Researcher: The target is triosephosphate isomerase from the Patescibacteria group: MKTLIIANWKMNPKSLKEAQELFEVVKAGVKKNKNVEVVICPPFMYLPALINKGLAIGAQNCHWEAQGAYTGEVSPAMLADAGAEYIILGHSERRRYLGETDEIINLKLKAALKARLKPIICIGEKEGEGIESVVENQLTKILVNIPGGQLKNIIIMYEPVWAISTTAGCKKCSPDEALSASLFIRRVIAKLYSRFFSDQITIVYGGSVDSKNIADYVVKAGLAGALVGAASLKAEEFIKIVKTL

The starting binder is a nanobody: QVQLVESGGGMVQPGGSLRLSCAASGFTFKYFDMAWVRRAPGKGPEWVSTIDAFEDSTYYADSVKGRFTISRDNAKNTLYLQMNSLKPEDTALYYCARNAGFRPPGGLSGLDYWGQGTQVTVSS

This is the structural model for those sequences.
């Protein structure tokens, strides 16, 4: 299986022209790497312009209904029809700023799977929270009524929210801590399903990564890839992350 | 930092028994599959046994099956190997090893940290 590197552009860049320029520089810089699957997740406004242009495209959110009276929302069916392949669900920023709950994320997950998108489910504990209580609860609620046979189509992104702080004295999530968290996640999934199904799920790291540390998480700690935030907006740095792998 | 410290080795006559222990620190022991590996004089490392992180699944090399029992105590961060009916062929340096993988047991793949080992000598 190829290493998965996901560029979460968040609410950037400010214009379509900048989005197309960033995309083209990244595409040119990564096109020879056969070991990595690169996924670009732009804001909705830029999605149609970037789909089918040489890199896999993901969305940053969706609604759980296929269509209807949901002004402003975009459905998984619309995204799949347009040619999107991936979708980020339950990102910490959506939980924090937009009130997304694990129950809502479960609805979106079911809809994304039905539309044959590859969902990237974001989980992680905040500062002061225990991984065992918080992450197990997140997984249990998000995976309600998801058949074990679908687990191979799901990507879990582990982002310890406490480790992305820029404040003085912030803690860092070491590669060994990320490895430990990934094994705990597999233990929870094995309890919910089986070891057989848990082995099929893809787990990526969602904390801060750059070209200097990516190999520690992917090669040394053995995570299946990473979801890259701020560094994904810097074409040279993002290309360097991919080329290190 | 990850540390694995084996103890309980020694000299024993054929047919005897020993119990090895491995004290683990520096990581969340209960999340990791753990293994015993041995190195006989003049030979490369040989996988002996694995216990998964879920506590009830144990796996053994054919050469030790029925004679050796792997166990763990997650509250004490300790891995054990009960060795019964020991043979001269069991003479080796025995290592405790942590499995960083989530893979079927057997072999040396995925073992990222090893202890210093404890010597077991079975002499006739």
């Amino acid at each position: 299986m190829k290493t998965l590197i996901i560029a979460n552009w968040k609410m950037n860049p400010k214009s379509l022209k900048e989005a197309q320029e960033l995309f083209e520089v990244v595409k040119a810089g990564v096109k020879k790497n056969k070991n990595v699957e690169v996924v670009i997740c732009p804001p909705f406004m830029y999605l149609p312009a970037l789909i089918n242009k040489g890199l896999a495209i993901g969305a940053q959110n969706c609604h759980w209904e296929a269509q209807g009276a949901y002004t402003g929302e975009v459905s998984p069916a619309m995204l799949a029809d347009a040619g999107a392949e991936y979708i980020i669900l339950g990102h910490s920023e959506r939980r924090r700023y937009l009130g997304e709950t694990d129950e809502i994320i479960n609805l979106k997950l079911k809809a994304a799977l039905k539309a044959r998108l590859k969902p990237i489910i974001c989980i992680g504990e905040k500062e002061g929270e225990g991984i065992e209580s918080v992450v197990e609860n997140q997984l249990t609620k998000i995976l309600v009524n998801i058949p074990g046979g679908q687990l191979k189509n799901i990507i879990i992104m582990y982002e310890p929210v406490w480790a992305i702080s820029t404040t003085a004295g912030c803690k860092k999530c070491s590669p060994d801590e990320a490895l430990s968290a990934s094994l705990f996640i597999r233990r929870v999934i094995a309890k919910l399903y089986s070891r057989f199904f848990s082995d099929q799920i893809t787990i990526v790291y969602g904390g801060s990564v750059d070209s200097k540390n990516i190999a520690d998480y992917v090669v040394k700690a053995g995570l299946a890839g990473a979801l890259v935030g701020a560094a994904s907006l810097k074409a040279e740095e993002f290309i360097k992350i991919v080329k290190t792998l | 930092q990850v540390q694995l410290v084996e103890s309980g080795g020694g000299m024993v006559q054929p047919g005897g028994s020993l119990r090895l222990s491995c004290a683990a620190s520096g990581f969340t022991f209960k999340y990791f599959d753990m293994a015993w590996v041995r190195r006989a004089p003049g030979k490369g490392p040989e996988w002996v046994s694995t216990i998964d992180a879920f506590e009830d699944s144990t796996y053994y090399a054919d050469s030790v099956k029925g004679r050796f029992t792997i166990s763990r105590d997650n509250a004490k961060n300790t891995l054990y190997l009960q060795m019964n009916s020991l043979k001269p062929e069991d003479t080796a340096l025995y290592y405790c090893a942590r499995n960083a993988g989530f893979r079927p047991p057997g072999g040396l793949s995925g073992l990222d940290y090893w202890g210093q080992g404890t010597q077991v000598t079975v002499s006739s």

Where do they meet?

Modeller: On a helical patch of the target. Nothing here is measured; structures and binding effects alike are computed. Numbering is sequential along each chain, with no antibody scheme.

In the binder's CDR1, K30 and Y31 engage target E132, while Y31 and F32 cover target L179, S180, L183 and F184. Binder D33 and CDR2's D52 pair with target R195, and binder F54 rests on target R187 and A190. In CDR3, R98 pairs with target D176, and F102 lies against the helices.

Researcher: What is the impact of F102Y on binding strength?

Modeller: Predicted strength increases, so this becomes the baseline. The CDR3 phenylalanine touches target L183, R186, R195, S198 and D199, whereas the more polar tyrosine holds no lasting contact. The contacts don't explain the gain.

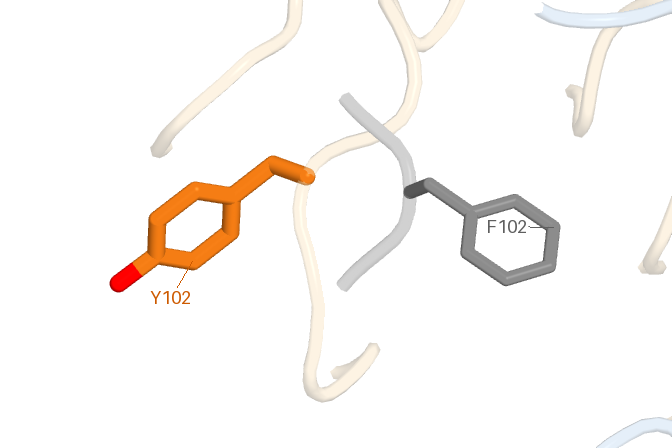
F102Y, with the old side chain gray and the new orange; target residues, blue in close-ups, are too distant to appear here. Each close-up shows one of several predicted models, with close polar atoms joined by dashes; the description keeps to bonds found in a majority of the models.

Researcher: Is F32Y+D33F+F54L likely to strengthen binding?

Modeller: No, it is predicted to weaken it greatly. The nanobody sits differently: Y32 and F33 meet target V144 and N145, and L54 meets target K110 and A111. Adding a hydroxyl and replacing an acid with a ring may disrupt CDR1's fit, but no single edit can be blamed.

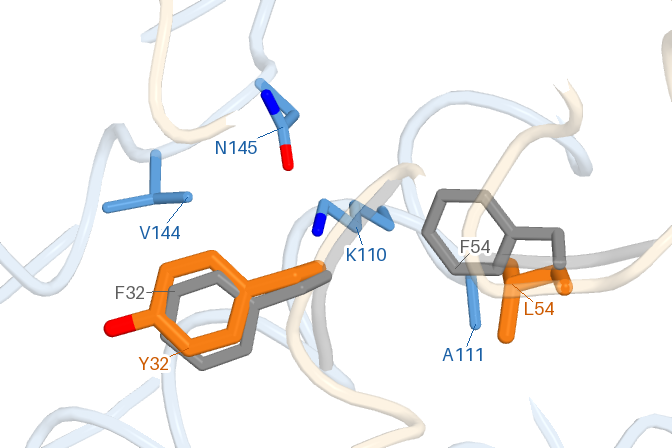
F54L and F32Y, with target K110, A111, V144 and N145.

Researcher: Give a verdict on Y31I: tighter, looser or the same?

Modeller: Much looser, by prediction. The tyrosine hydrogen-bonds to target E132 and lies against S180 and F184. With isoleucine, the binder cannot be placed reliably. A shorter, branched side chain probably cannot replace that broad ring.

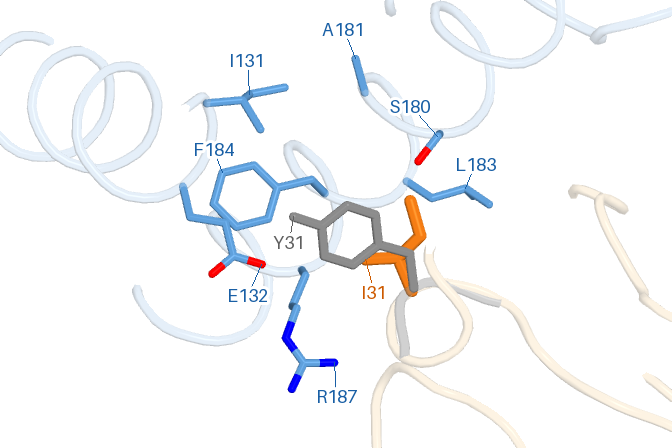
Y31I overlaid on the earlier pose, with target residues including E132, S180 and F184.

Researcher: How does K30Y affect binding?

Modeller: Computed strength decreases. Tyrosine keeps the backbone hydrogen bond to target R187 and leans against that residue, but the salt bridge to target E132 becomes a hydrogen bond. The added packing apparently doesn't repay the lost charge.

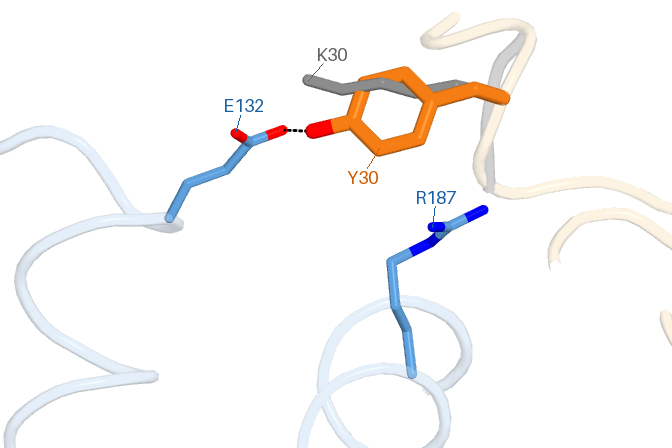
K30Y, with target E132 and R187.

Researcher: Is Y31F+D33N likely to help?

Modeller: No, it is predicted to be neutral, so the baseline stays. F31 loses the hydrogen bond to target E132 but nestles against I131, E132, S180 and F184. N33 gives up an already faint contact with target R195, while binder Y102 gains contacts with target S198 and D199. The ring at 31 may matter more than its hydroxyl, though the edits could offset each other.

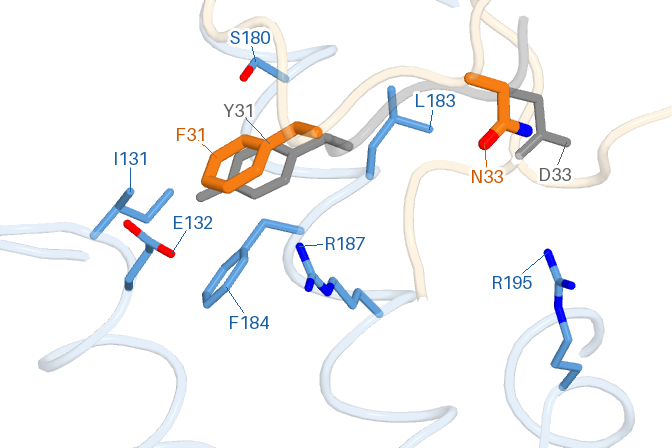
Y31F+D33N, with target residues including I131, E132, F184 and R195.

Researcher: Tighter, looser or the same for K30H+F54Q?

Modeller: Looser, as modelled. Histidine, mostly uncharged, hydrogen-bonds to target E132 but loses the salt bridge and the backbone bond to target R187. Polar Q54 still touches R187 but lets go of target A190 and R195. Either loss could contribute.

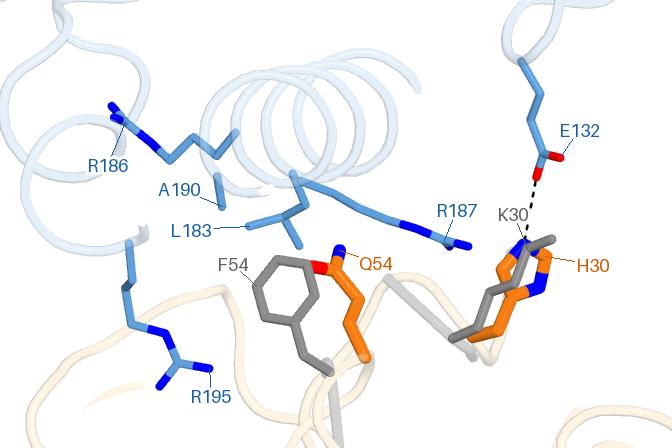
K30H+F54Q, with target residues including E132, R187, A190 and R195.

Researcher: What does K30F do to binding strength?

Modeller: Predicted strength falls sharply, and no dependable pose emerges. Phenylalanine offers target E132 neither lysine's charge nor the hydrogen bond of tyrosine or histidine, which may be why it fares worst.

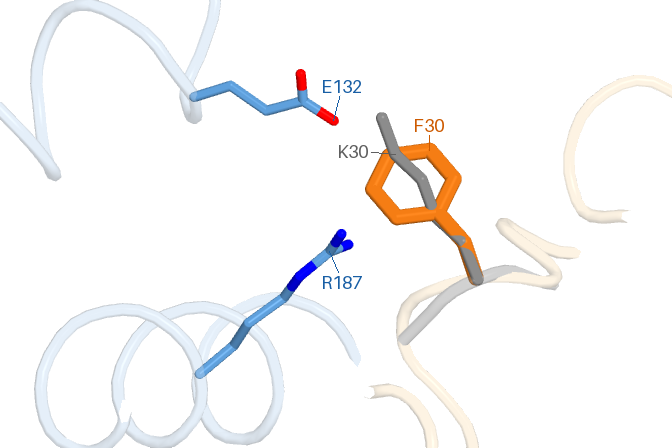
K30F, with target E132 and R187.

Researcher: Is Y31K+D33R+F54D likely to strengthen binding?

Modeller: No, expect much weaker binding. The design has no trustworthy placement. It removes the rings lying on target F184 and A190 and puts a positive charge near target R195. Any of these could hurt.

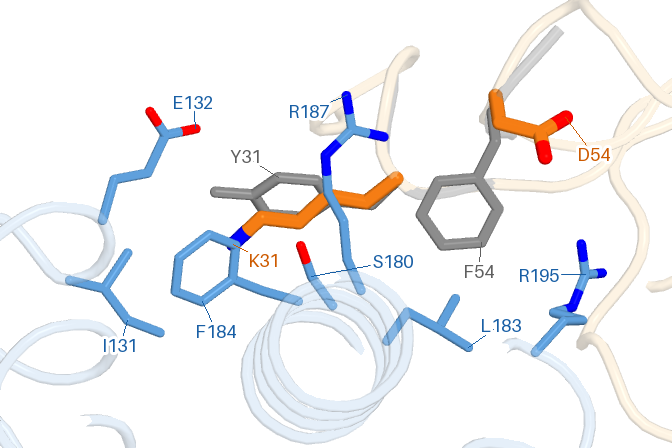
Y31K and F54D overlaid on the earlier pose, with target residues including E132, F184, R187 and R195.

Researcher: Your verdict on F54L+E55D?

Modeller: Tighter, by prediction, and both CDR2 edits enter the baseline. Leucine preserves the packing against target R187, A190 and R195. E55 has no stable partner, whereas the shorter D55 forms a salt bridge with target R195. That may help, though the edits come together.

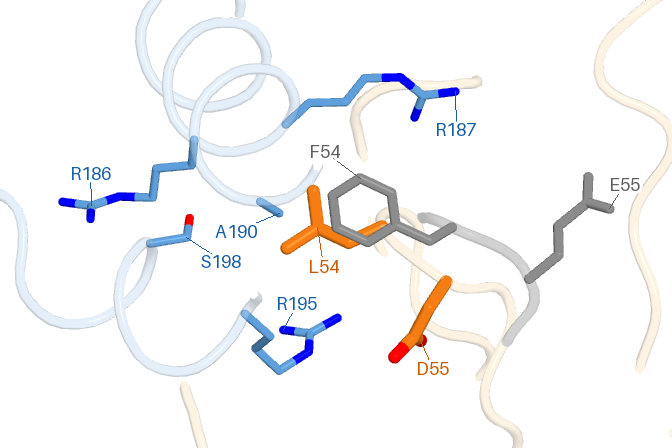
F54L+E55D, with target residues including R187, A190 and R195.

Researcher: What is the impact of Y102W?

Modeller: Computed strength is essentially unaffected, so Y102 stays. Unlike the tyrosine, tryptophan settles against target R186 and D199 and hydrogen-bonds to the latter, yet these contacts bring no clear benefit.

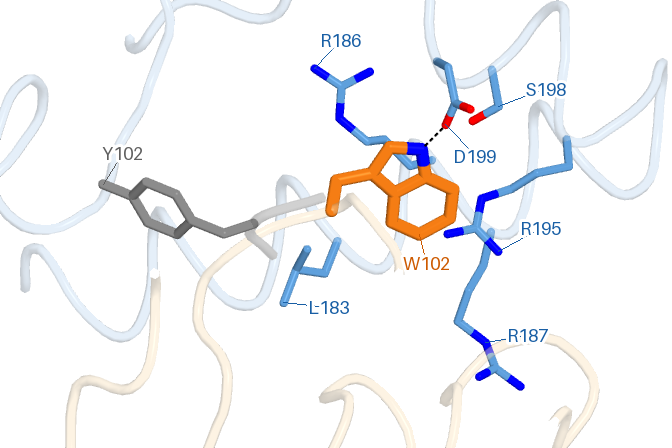
Y102W, with target residues including L183, R186 and D199.

Researcher: Is G101K+Y102W+G106I likely to strengthen binding?

Modeller: Yes, that is the prediction, and this becomes the baseline. W102 now spreads across target L183, R186, R187, A190, R195, S198 and D199, hydrogen-bonding to D199. Binder R103 also gains a salt bridge to that aspartate. G101 only grazes target L183, and neither K101 nor I106 holds a contact. Since Y102W alone is neutral, replacing the flexible glycines may shape CDR3 to seat the ring.

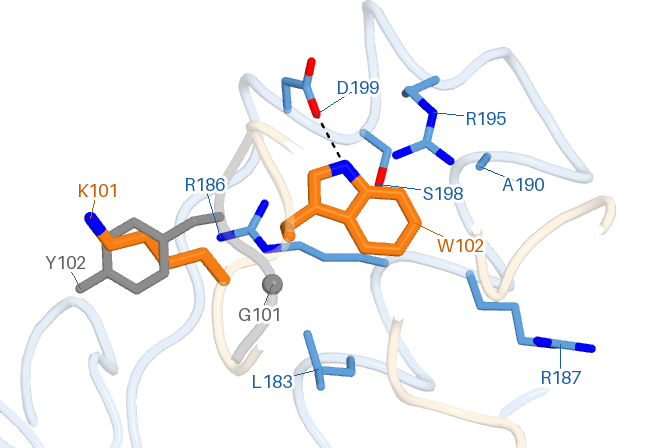
Y102W and G101K, with target residues including L183, R186, A190 and D199.

Researcher: Tighter, looser or the same with L54F?

Modeller: About the same, as modelled, so leucine stays. Both side chains cover target R187 and A190, with phenylalanine reaching K191 instead of R195. Either hydrophobic residue seems adequate, which points to E55D as the source of the earlier CDR2 gain.

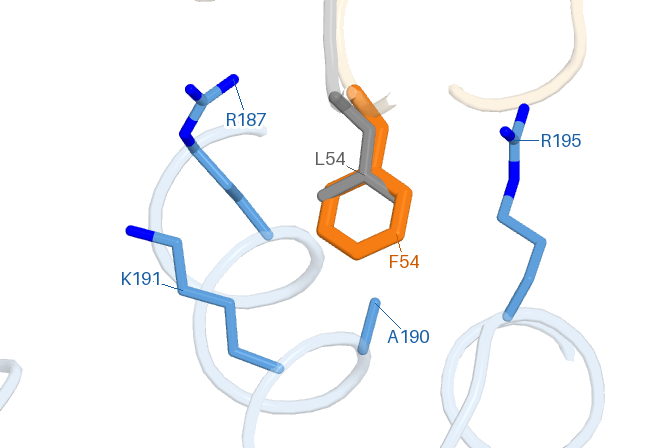
L54F, with target R187, A190, K191 and R195.

Researcher: How does Y113Q affect binding?

Modeller: Predicted strength is about unchanged, and the edit is not kept. Neither residue at this end of CDR3 holds on to the target, so the ring seems dispensable.

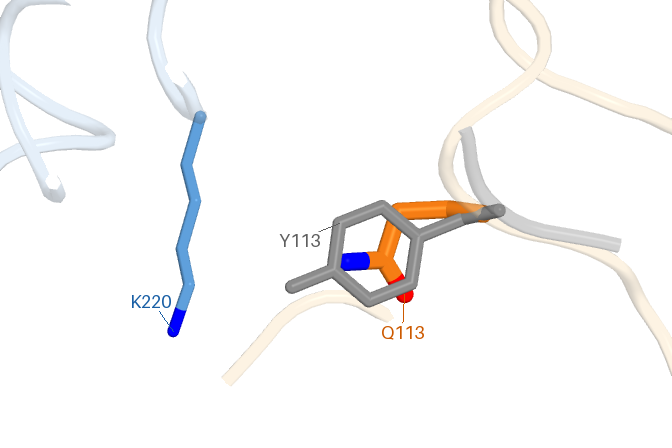
Y113Q, with target K220.

Researcher: Is P105E likely to tighten binding?

Modeller: No, it is expected to be neutral, and proline stays. Neither residue engages the target from this CDR3 position, so the new charge finds no partner there.

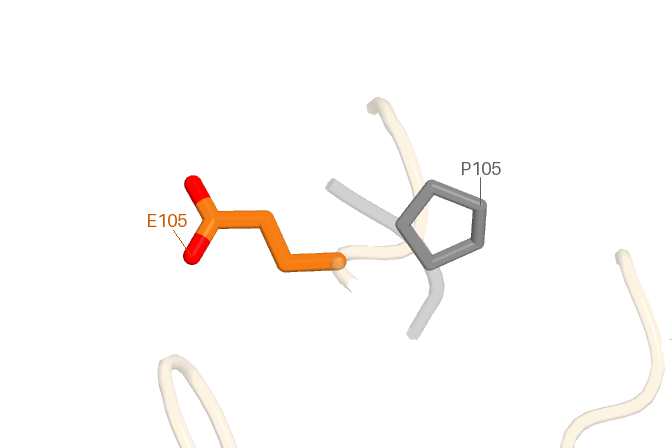
P105E, with no target residue near enough to draw.

Researcher: What is the verdict on D112A?

Modeller: Looser, by prediction. Alanine removes a like-charge approach to target D176, which might seem helpful, but binder W102 loses its contact with target A190. The aspartate may support CDR3's shape, though the contacts don't establish that.

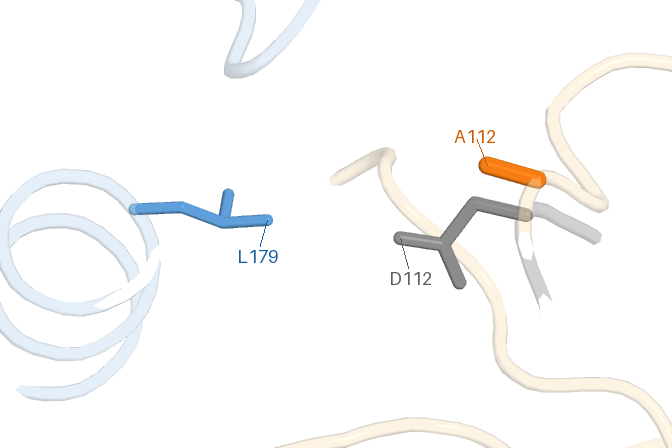
D112A, with target L179.

Researcher: What is the impact of Y31T+Y113R?

Modeller: Modelled strength drops steeply. T31 touches target S180, L183 and F184 and makes a backbone hydrogen bond to R187, but no longer reaches E132. Binder A53 loses its own backbone bond to R187, and R113 merely brushes target D176. Given Y31I and Y113Q, the missing ring at 31 is the likelier cause, though it isn't isolated.

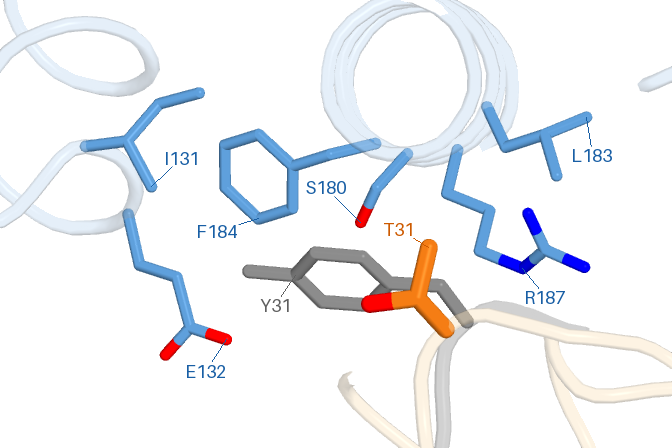
Y31T, with target residues including E132, S180, F184 and R187.

Researcher: Is D33N alone likely to strengthen binding?

Modeller: Yes, it is predicted to, and it joins the baseline. In this background neither the aspartate nor its neutral amide keeps a target contact, so the contacts leave this CDR1 gain unexplained.

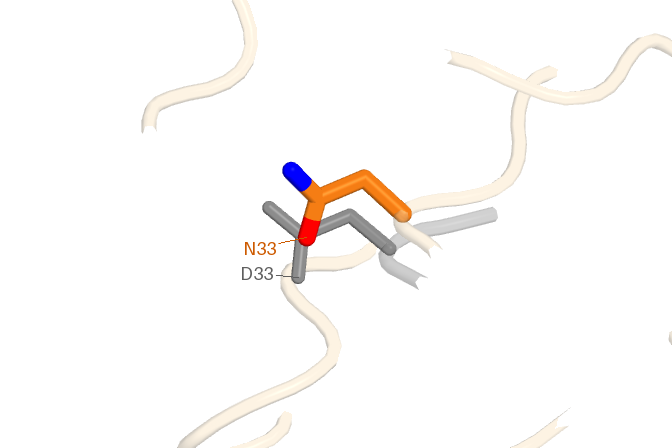
D33N, with no target residue near enough to draw.

Researcher: Which design is best overall?

Modeller: The one carrying D33N+F54L+E55D+G101K+F102W+G106I, predicted to bind far better than the start, with a confidently modelled interface: QVQLVESGGGMVQPGGSLRLSCAASGFTFKYFNMAWVRRAPGKGPEWVSTIDALDDSTYYADSVKGRFTISRDNAKNTLYLQMNSLKPEDTALYYCARNAKWRPPIGLSGLDYWGQGTQVTVSS

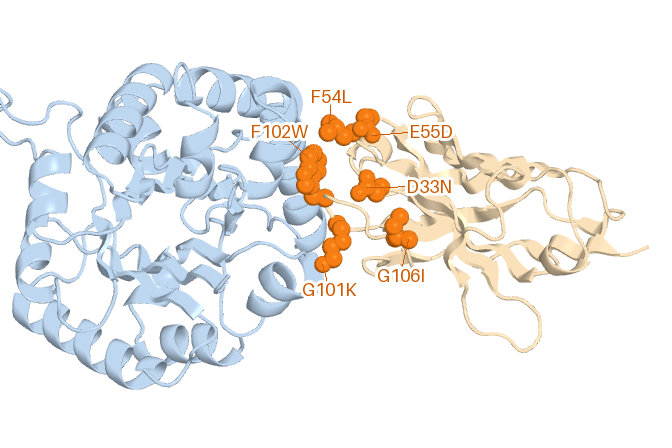
The whole final complex, with the target pale blue, the binder pale orange and side chains that differ from the start as orange spheres.

Researcher: What does this target want from a binder?

Modeller: The predictions favor lysine at binder position 30 to pair with target E132, and an aromatic ring at 31 over target S180 and F184, alongside F32 on target L179 and L183. In CDR2 they favor leucine or phenylalanine at 54 against target A190. Binder D52 pairs with target R195, and aspartate seems useful at 55, although its salt bridge is absent from the final model.

In CDR3 they favor tryptophan at 102, accompanied by K101 and I106, with R98 and R103 pairing with target D176 and D199. They also prefer asparagine at 33 and aspartate at 112, for reasons the contacts don't reveal.

They argue against removing the charge at 30 or the ring at 31, and against deleting D112 just because it looks repulsive. Bulky residues at 33 and polar ones at 54 also warrant caution, though they appear only in combined edits.